# A Nanobody Against Georgenia Glutaredoxin

The target is glutaredoxin from Georgenia, possibly a single domain of the protein: MSTSPARVTVVTAPGCPFYAGVVNTLDKLAERHDLTVIEVLAQTPEGMVLVDEFRPAMMPLVLVDGVYFSEGVLPAERLEQRLAETRSA

The starting nanobody, numbered sequentially rather than by an antibody scheme, is: DVQLVESGGGLVQAGGSLRVSCAASGRTSSIYMVGWFRQAPGKEREFVAAIRVRIALPYYADSVKGRFTISRDSAKNTVYLQMNSLKPEDTAVYYCAASDNGPINDYDSESKYDYWGQGTQVTVSS

Predicted structure:
């Protein structure tokens, strides 16, 4: 059973209207789940690689443990279910 | 009900490194954000760095990006500020501050932090 925190990568751009909501949702989920957040700006070399690979139509692009999860508004219930399933395995 | 104690300040030569620490005690489980601010003689206090402690997400002032790293040790309720490539203009008293109100979107605003430490002096000589 893994005790490592889930790694959530948030790829965002300046002025993205969904950024604050995504991060606040992740912070609330962290009360119940072990996770850490890595922010990547889309205009950096690292961000450009992720945008080229995943081609999101909306920001922020959210990855969980390197795997595509969502873009735009973060679906909190779906993420919580994913975290519970992944960490109980 | 939250107490913050800074430590690790001192005298260092330009180009050197120093790590300052902020130890939190009391009702620390409610702490949402920890920030570092600094005040040089005759100047207003300014934002340096902050971290959302639950998710370890850092933020930095432009003047310190790439040189300073903020981190958290959850086992000890301590936040660290690793300061590399120090310059004389980094000389200041460094204060840690905490907020137990969430969420906080104005991480660089002093008014959003409810608890403050006493400060630790960092002096960078040329």
């Amino acid at each position: 059973m893994s005790t490592s925190p889930a790694r959530v990568t948030v790829v965002t751009a300046p002025g993205c209207p969904f950024y604050a909501g995504v991060v606040n949702t992740l912070d609330k989920l962290a009360e119940r789940h072990d996770l850490t957040v890595i922010e990547v700006l889309a205009q950096t070399p690292e961000g450009m690689v992720l945008v080229d690979e995943f081609r999101p139509a909306m920001m922020p692009l959210v990855l969980v443990d390197g795997v595509y999860f969502s873009e735009g508004v973060l679906p909190a219930e779906r993420l919580e279910q994913r975290l519970a399933e992944t960490r109980s395995a | 009900d939250v107490q913050l104690v800074e430590s690790g300040g001192g005298l260092v030569q330009a180009g050197g490194s120093l790590r300052v620490s902020c130890a939190a005690s009391g009702r620390t489980s409610s702490i949402y954000m920890v920030g570092w601010f600094r005040q040089a003689p005759g100047k207003e206090r300014e934002f340096v760095a902050a971290i959302r402690v639950r998710i370890a997400l850092p933020y930095y002032a432009d003047s310190v990006k790439g040189r300073f790293t903020i981190s958290r040790d959850s086992a000890k309720n301590t936040v660290y500020l690793q300061m590399n490539s120090l310059k004389p203009e980094d000389t200041a008293v460094y204060y840690c501050a905490a907020s137990d109100n969430g969420p906080i979107n104005d991480y660089d605003s002093e008014s959003k932090y409810d608890y403050w430490g006493q400060g630790t002096q960092v002096t960078v000589s040329s």

All structures, and all verdicts on whether a mutation strengthens, weakens or maintains binding, come from computation rather than measurement.

## Step 1: R52H, A56Y, P103H

The starting nanobody is the first template. In its CDR2, R52 lies against target V23, hydrogen-bonds to N24 and forms a salt bridge with D27, while A56 grazes target T36 and V37. P103, in CDR3, rests on target N24.

Predicted affinity falls sharply, and no reliable complex emerges. Histidine is shorter than arginine and mostly neutral, so it may fail to pair with D27; tyrosine may also crowd position 56.

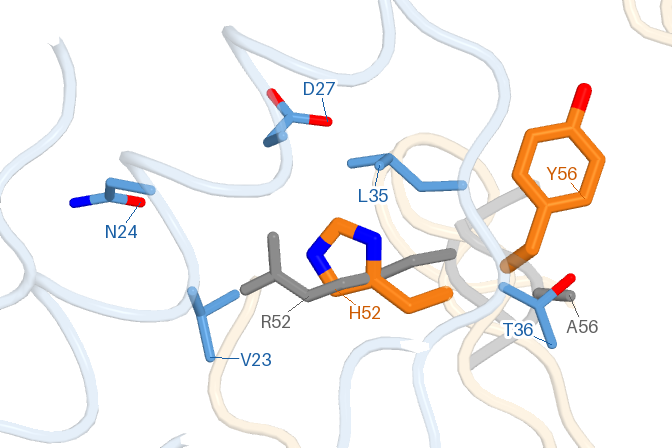
R52H and A56Y near target V23, N24, D27 and T36, with old side chains gray, new ones orange and target residues blue. Dashes in these pictures mark polar contacts in a single prediction; the description keeps to bonds found in a majority of the models.

## Step 2: Y32F, A56G, L57I, Y59L

Y32, in CDR1, leans on target D27. In CDR2, beside the lightly engaged A56, L57 covers target V23, V37 and E39, and Y59 hydrogen-bonds to target Y19.

The variant is far inferior by the score and has no dependable binding mode. Leucine cannot supply the hydrogen bond of Y59, and glycine may loosen the loop.

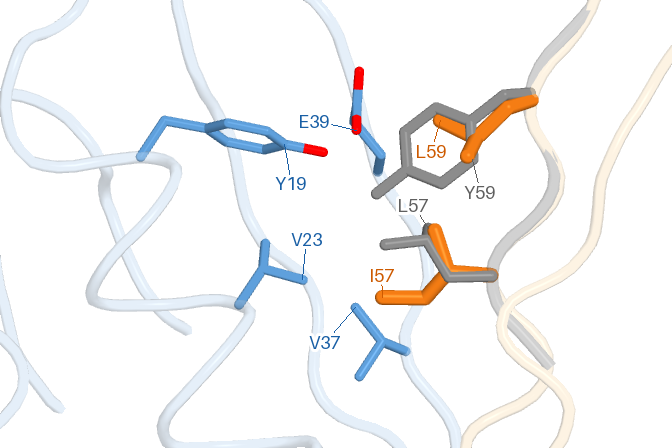
L57I and Y59L, overlaid on the template's pose, near target Y19, V23, V37 and E39.

## Step 3: R52P, R54F, Y59K

Both CDR2 arginines pair with target acids, R52 with D27 and R54 with E31, against which R54 also lies. Y59 bonds to target Y19.

The combination is computed to be highly unfavorable, and its placement is uncertain. Losing both salt bridges is a plausible cause, and proline may distort the loop as well.

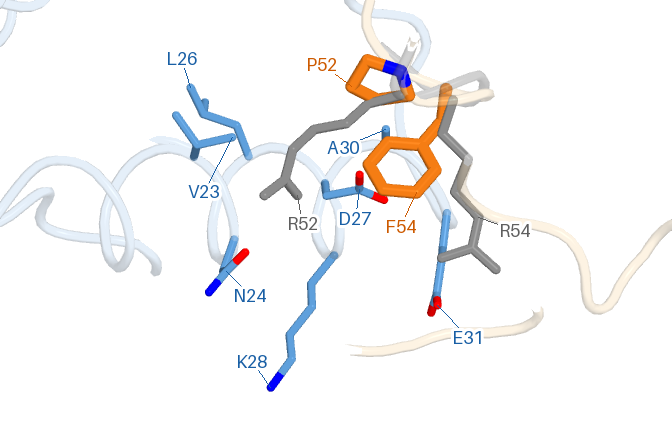
R54F and R52P, overlaid on the template's pose, near target V23, N24, D27 and E31.

## Step 4: Y32R, R54M, L57I

These mutations replace the tyrosine on target D27, the arginine paired with target E31 and the leucine over target V23, V37 and E39.

Predicted affinity falls steeply, leaving no trustworthy pose. Methionine has length but no charge to offer E31, and isoleucine branches nearer the backbone than leucine. Either could matter, and the effect of Y32R cannot be separated.

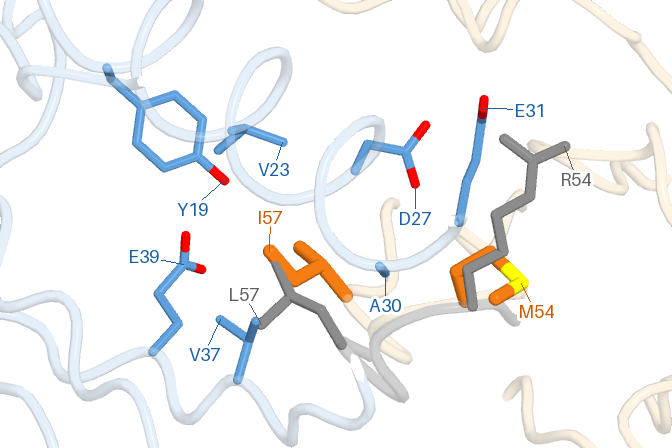
L57I and R54M near target V23, E31, V37 and E39.

## Step 5: Y32T, R52Q, N105S

Y32 and R52 both meet target D27, and R52 also reaches V23 and N24. N105, in CDR3, only brushes target A20 and N24.

By the score the result is greatly inferior, with no settled orientation. Glutamine can hydrogen-bond but cannot balance a charge, and threonine is small, so D27 may lose both partners.

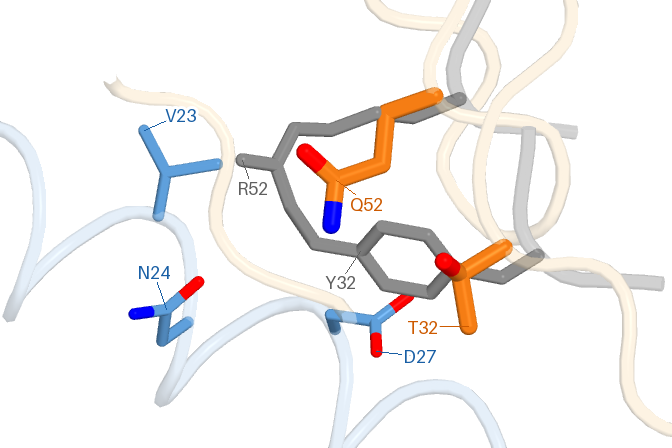
R52Q and Y32T near target V23, N24 and D27.

## Step 6: Y32R, A56W, L57I, Y59G

Y32 contacts target D27. Along CDR2, A56 skims target T36 and V37, L57 spans V23, V37 and E39, and Y59 bonds to Y19.

The set is computed to be very unfavorable and yields no credible complex. Adding a large ring at 56 while deleting one at 59 probably spoils the loop's fit.

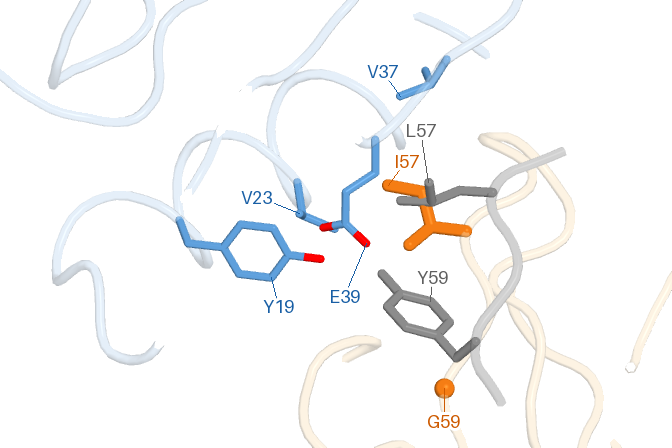
L57I and Y59G near target Y19, V23, V37 and E39.

## Step 7: Y32V, R52I, R54K, L57V

Y32 and R52 adjoin target D27, R54 pairs with target E31, and L57 sits over target V23, V37 and E39.

Predicted affinity falls a long way, and the nanobody cannot be placed with confidence. Lysine preserves one charge, but D27 loses its salt-bridge partner, and valine may be too short to fill the leucine's space.

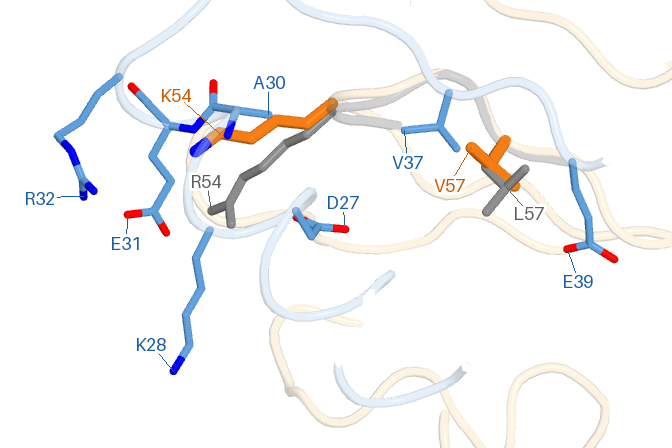
L57V and R54K, overlaid on the template's pose, near target D27, E31, V37 and E39.

## Step 8: R52K, I55V, L57M, P103S

I55, in CDR2, nestles against target D27, L35 and V37, with a backbone-to-backbone hydrogen bond to the strand residue V37. R52 pairs with target D27, L57 covers V23, V37 and E39, and P103 rests on N24.

Although mostly conservative, the mutations are far inferior by the score and give no reliable pose. This suggests that shape matters here as well as charge and hydrophobicity.

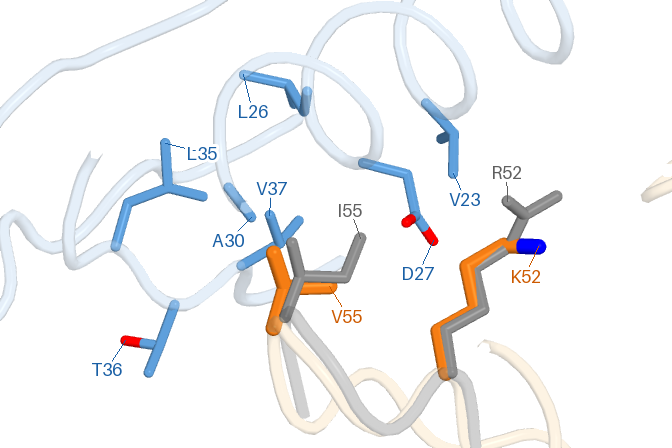
I55V and R52K, overlaid on the template's pose, near target V23, D27, L35 and V37.

## Step 9: Y32R, I104V, N105Y, S109R

Y32 leans on target D27. In CDR3, N105 grazes target A20 and N24, while I104 and S109 make no lasting contact.

Predicted affinity rises, and this variant becomes the template. R32 forms salt bridges with target D27 and E31, acids one helical turn apart. V104 settles on target Y19, A20 and V23, and Y105 on Y19 and A20; R109 stays unengaged. I55 exchanges target D27 for L26, and both R52 and P103 give up their contacts with target N24.

Better charge pairing and burial of a nonpolar patch probably outweigh those losses, though no single mutation can be credited. Y32R also appeared in steps 4 and 6, so it does not offset the CDR2 mutations made there.

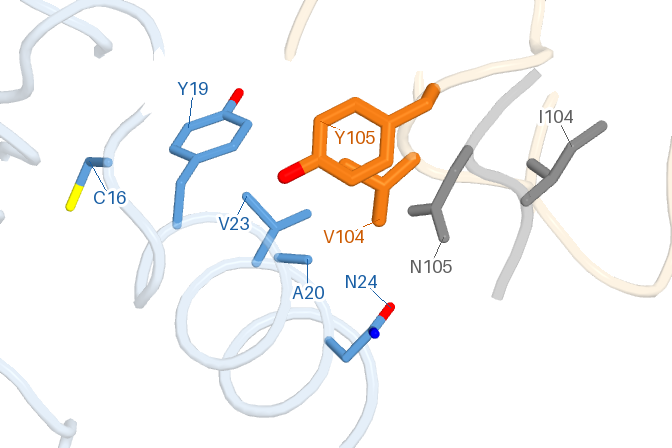
I104V and N105Y near target Y19, A20, V23 and N24, with the old binder overlaid on the new pose.

## Step 10: G102T, D106G, S111G

None of these CDR3 residues touches the target consistently in the new template.

The change is computed to be unfavorable. T102 just reaches target N24 and D27, and the new glycines contact nothing. The contacts offer no explanation, although moving glycines around may alter the loop's preferred shape.

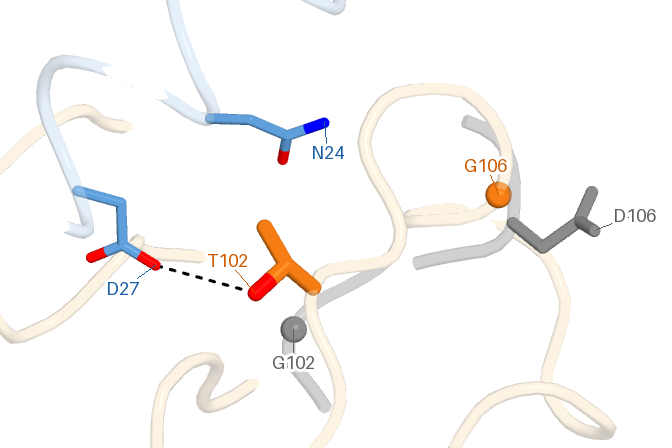
G102T and D106G near target N24 and D27.

## Step 11: N101S, G102T, K112F

These three CDR3 positions likewise have no stable partner on the target.

Predicted affinity falls markedly. S101 and F112 remain free, but T102 presses on target D27, and the template's salt bridge between R54 and D27 disappears. Threonine may intrude on the charged cluster; this would fit step 10, though G102T is isolated in neither step.

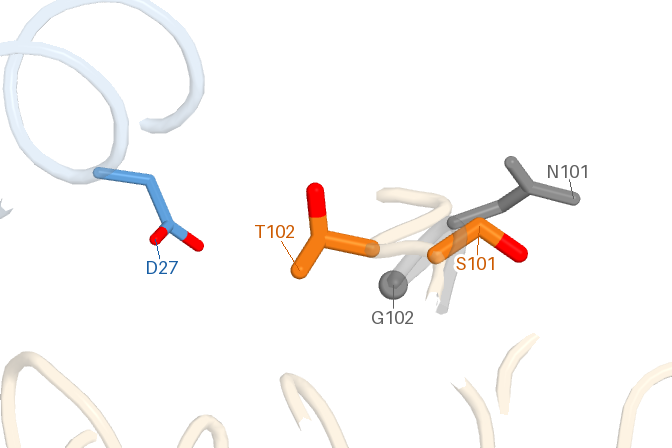
G102T and N101S near target D27.

## Step 12: M33T, D100V, N101S

M33 in CDR1 and D100 and N101 in CDR3 make no persistent contact with the target.

The variant is superior by the score and takes over as the template. The new residues are equally unengaged, so contacts do not explain the gain. Removing D100 might reduce repulsion from the target's acids, or the loops might be better supported.

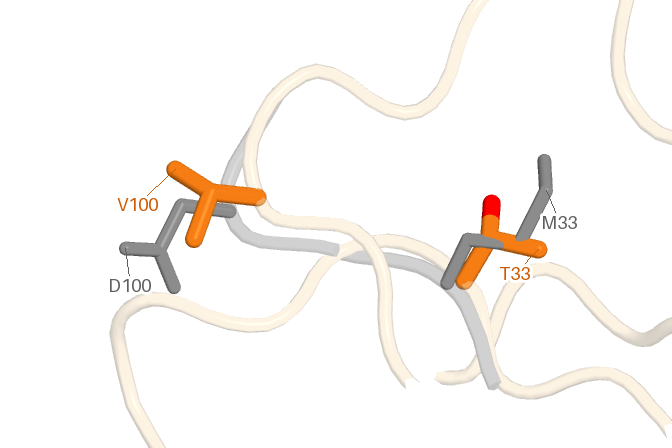
M33T and D100V, with no target residue close enough to be drawn.

## Step 13: R32Y, V104I, Y105N

Three starting residues return. They replace R32, which bridges target D27 and E31, and V104 and Y105, which together cover target Y19, A20 and V23.

Predicted affinity falls. Y32 hydrogen-bonds to target E31, I104 scarcely reaches N24, and N105 touches A20 and bonds to N24. R52 and P103 regain N24 and I55 regains D27, while R54 no longer lies against E31. The restored contacts seem worth less than the two salt bridges and nonpolar cover surrendered.

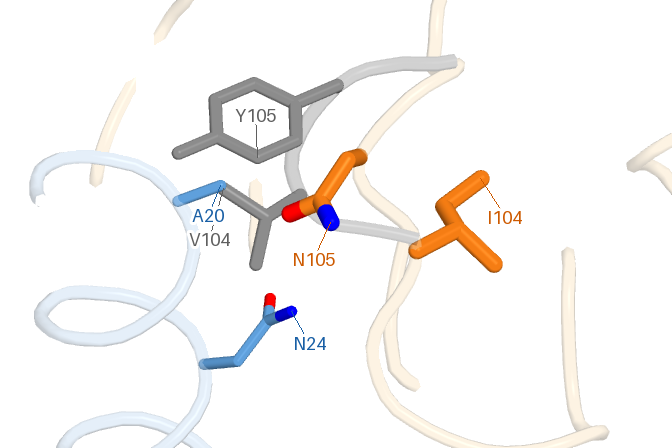
Y105N and V104I near target A20 and N24, with the old binder overlaid on the new pose.

## Step 14: R32Y, P58V, V100D

R32 pairs with target D27 and E31, whereas P58 in CDR2 and V100 in CDR3 have no regular partner.

The mutations are computed to be strongly unfavorable. Y32 lies on target D27 and hydrogen-bonds to K28; V58 and D100 stay free. L57 picks up target E39, and Y105 bonds to the backbone of target C16, without making up the loss. Reduced positive charge probably hurts, and removing proline may relax CDR2.

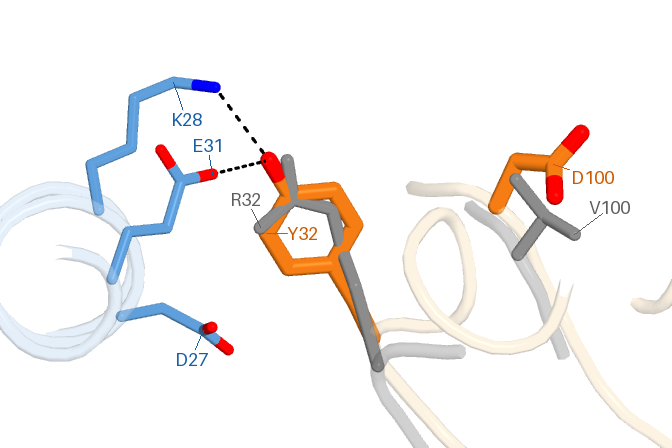
R32Y and V100D near target D27, K28 and E31.

## Step 15: R32N, L57H, Y59V

R32 bridges the target's D27 and E31. L57 rests on target V23 and V37, and Y59 now only skims Y19 and V23.

The variant is much inferior by the score, with no dependable pose. Asparagine drops a charge, and polar histidine is probably a poor match for two valines.

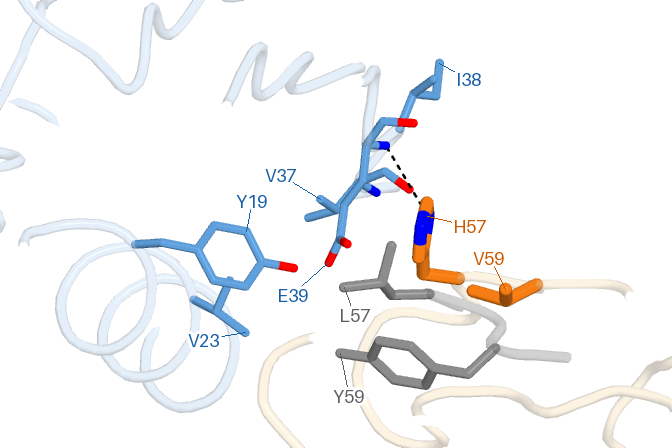
L57H and Y59V near target Y19, V23 and V37.

## Step 16: R32Y, A56G, V104I, Y105N

The reversions of step 13 again replace the partners of target D27, E31, Y19, A20 and V23. They are joined by a mutation of A56, which in this template rests on target T36.

Predicted affinity falls heavily. Y32 lies on target E31 and bonds to it and to K28, CDR3 shifts toward N24 as in step 13, and G56 loses T36. Only A56G distinguishes the two variants, so the steeper fall suggests that alanine helps, through its methyl contact or a stiffer backbone.

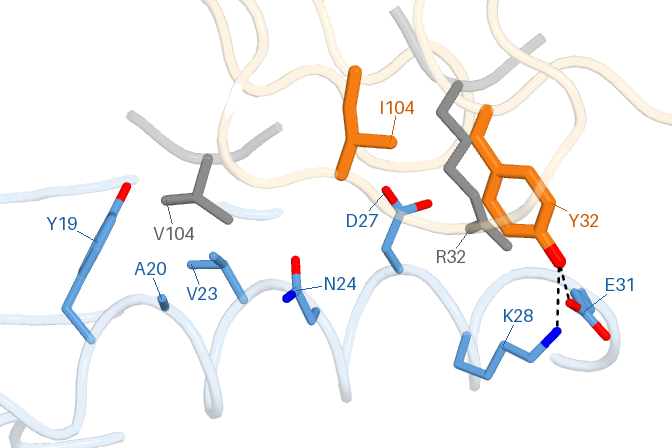
R32Y and V104I near target Y19, A20, V23, N24, D27, K28 and E31.

## Step 17: R32K, R54N, L57T, Y105F

R32 and R54 each pair with both target D27 and E31. L57 covers target V23 and V37, and Y105 covers Y19 and A20.

The set is computed to be severely unfavorable. K32 finds no stable partner despite its charge, and N54 bonds only to the backbone of target D27. T57 meets target E39 instead of the valines, F105 keeps only Y19, and I55 regains D27. Weakening the charged and nonpolar contacts together likely accounts for the result.

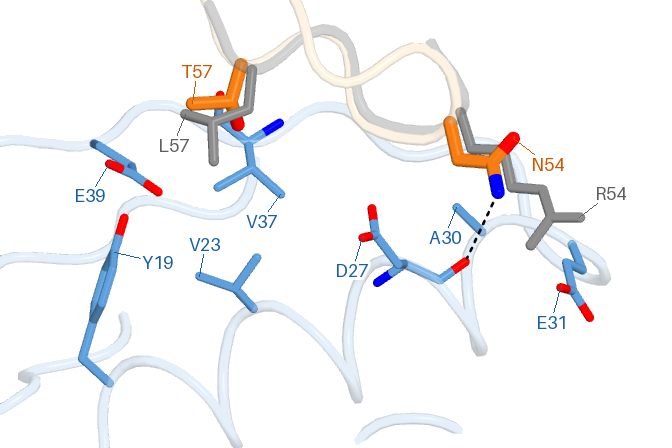
R54N and L57T near target V23, D27, E31, V37 and E39.

## Step 18: R52K, L57T, Y105T

R52 lies on target V23 and pairs with D27, L57 sits on V23 and V37, and Y105 on Y19 and A20.

Predicted affinity falls drastically, and no convincing complex forms. The two threonines probably cover too little nonpolar surface, and lysine may not reproduce arginine's flat, multi-point contact.

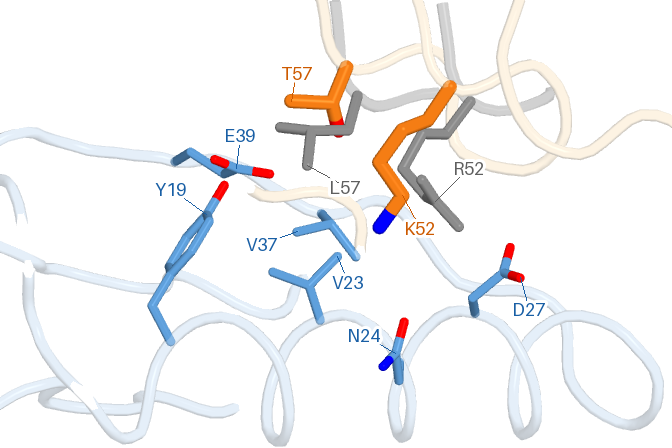
L57T and R52K near target Y19, V23, D27 and V37.

## Step 19: R54V, I55T, Y59M

R54 bridges target D27 and E31. I55 fits against target L35 and V37 and bonds to the V37 backbone, while Y59 grazes Y19 and V23.

By the score this variant is far inferior, and its position is unresolved. Valine cannot pair with the acids, and threonine brings a hydroxyl to a hydrophobic site, both likely liabilities.

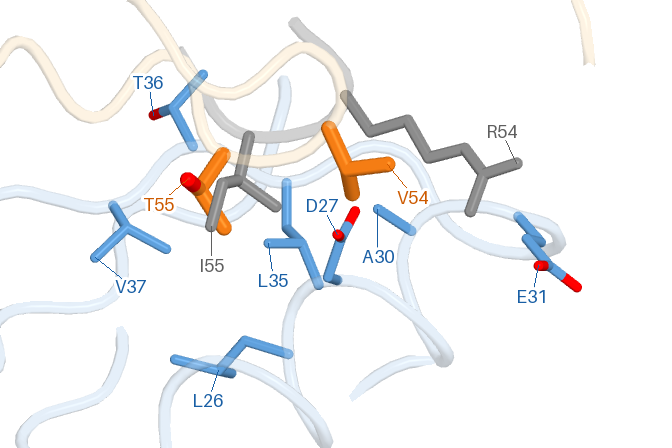
I55T and R54V, overlaid on the template's pose, near target D27, E31, L35 and V37.

## What the target wants from a binder

The best design is the template from step 12: DVQLVESGGGLVQAGGSLRVSCAASGRTSSIRTVGWFRQAPGKEREFVAAIRVRIALPYYADSVKGRFTISRDSAKNTVYLQMNSLKPEDTAVYYCAASVSGPVYDYDRESKYDYWGQGTQVTVSS

It carries Y32R, I104V, N105Y and S109R from step 9, plus M33T, D100V and N101S. Its predicted affinity is far above the starting nanobody's, and its interface is modelled with confidence.

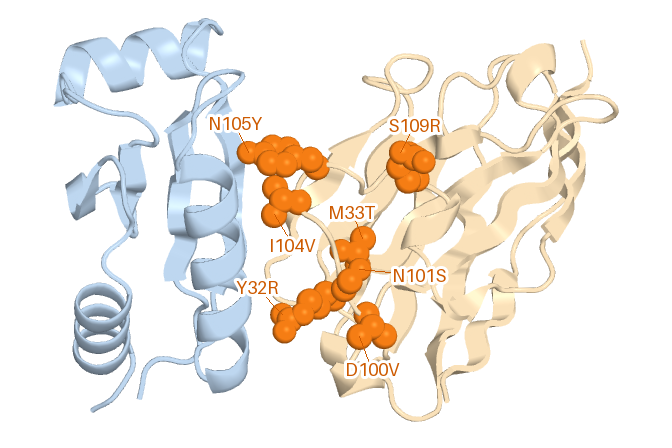
The final complex, with the target pale blue, the binder pale orange and side chains that differ from the start as orange spheres.

The predictions favor arginines at binder positions 32, 52 and 54, gathered around the target's helical D27 and E31. They also favor two groups of largely nonpolar contacts. In CDR2, I55, A56 and L57 meet target L35, T36, V37 and V23, with I55 joined to the strand backbone. In CDR3, a compact V104 and an aromatic Y105 cover target Y19, A20 and V23. Contacts with target N24 appear expendable.

The predictions disfavor neutral residues or lysine in place of the arginines, reshaped or polar side chains at 55 and 57, glycine or large rings at 56, threonine at 102, and replacement of Y59, light though its final contact is. Every step changes several residues, so these preferences rest mainly on combinations rather than on single mutations.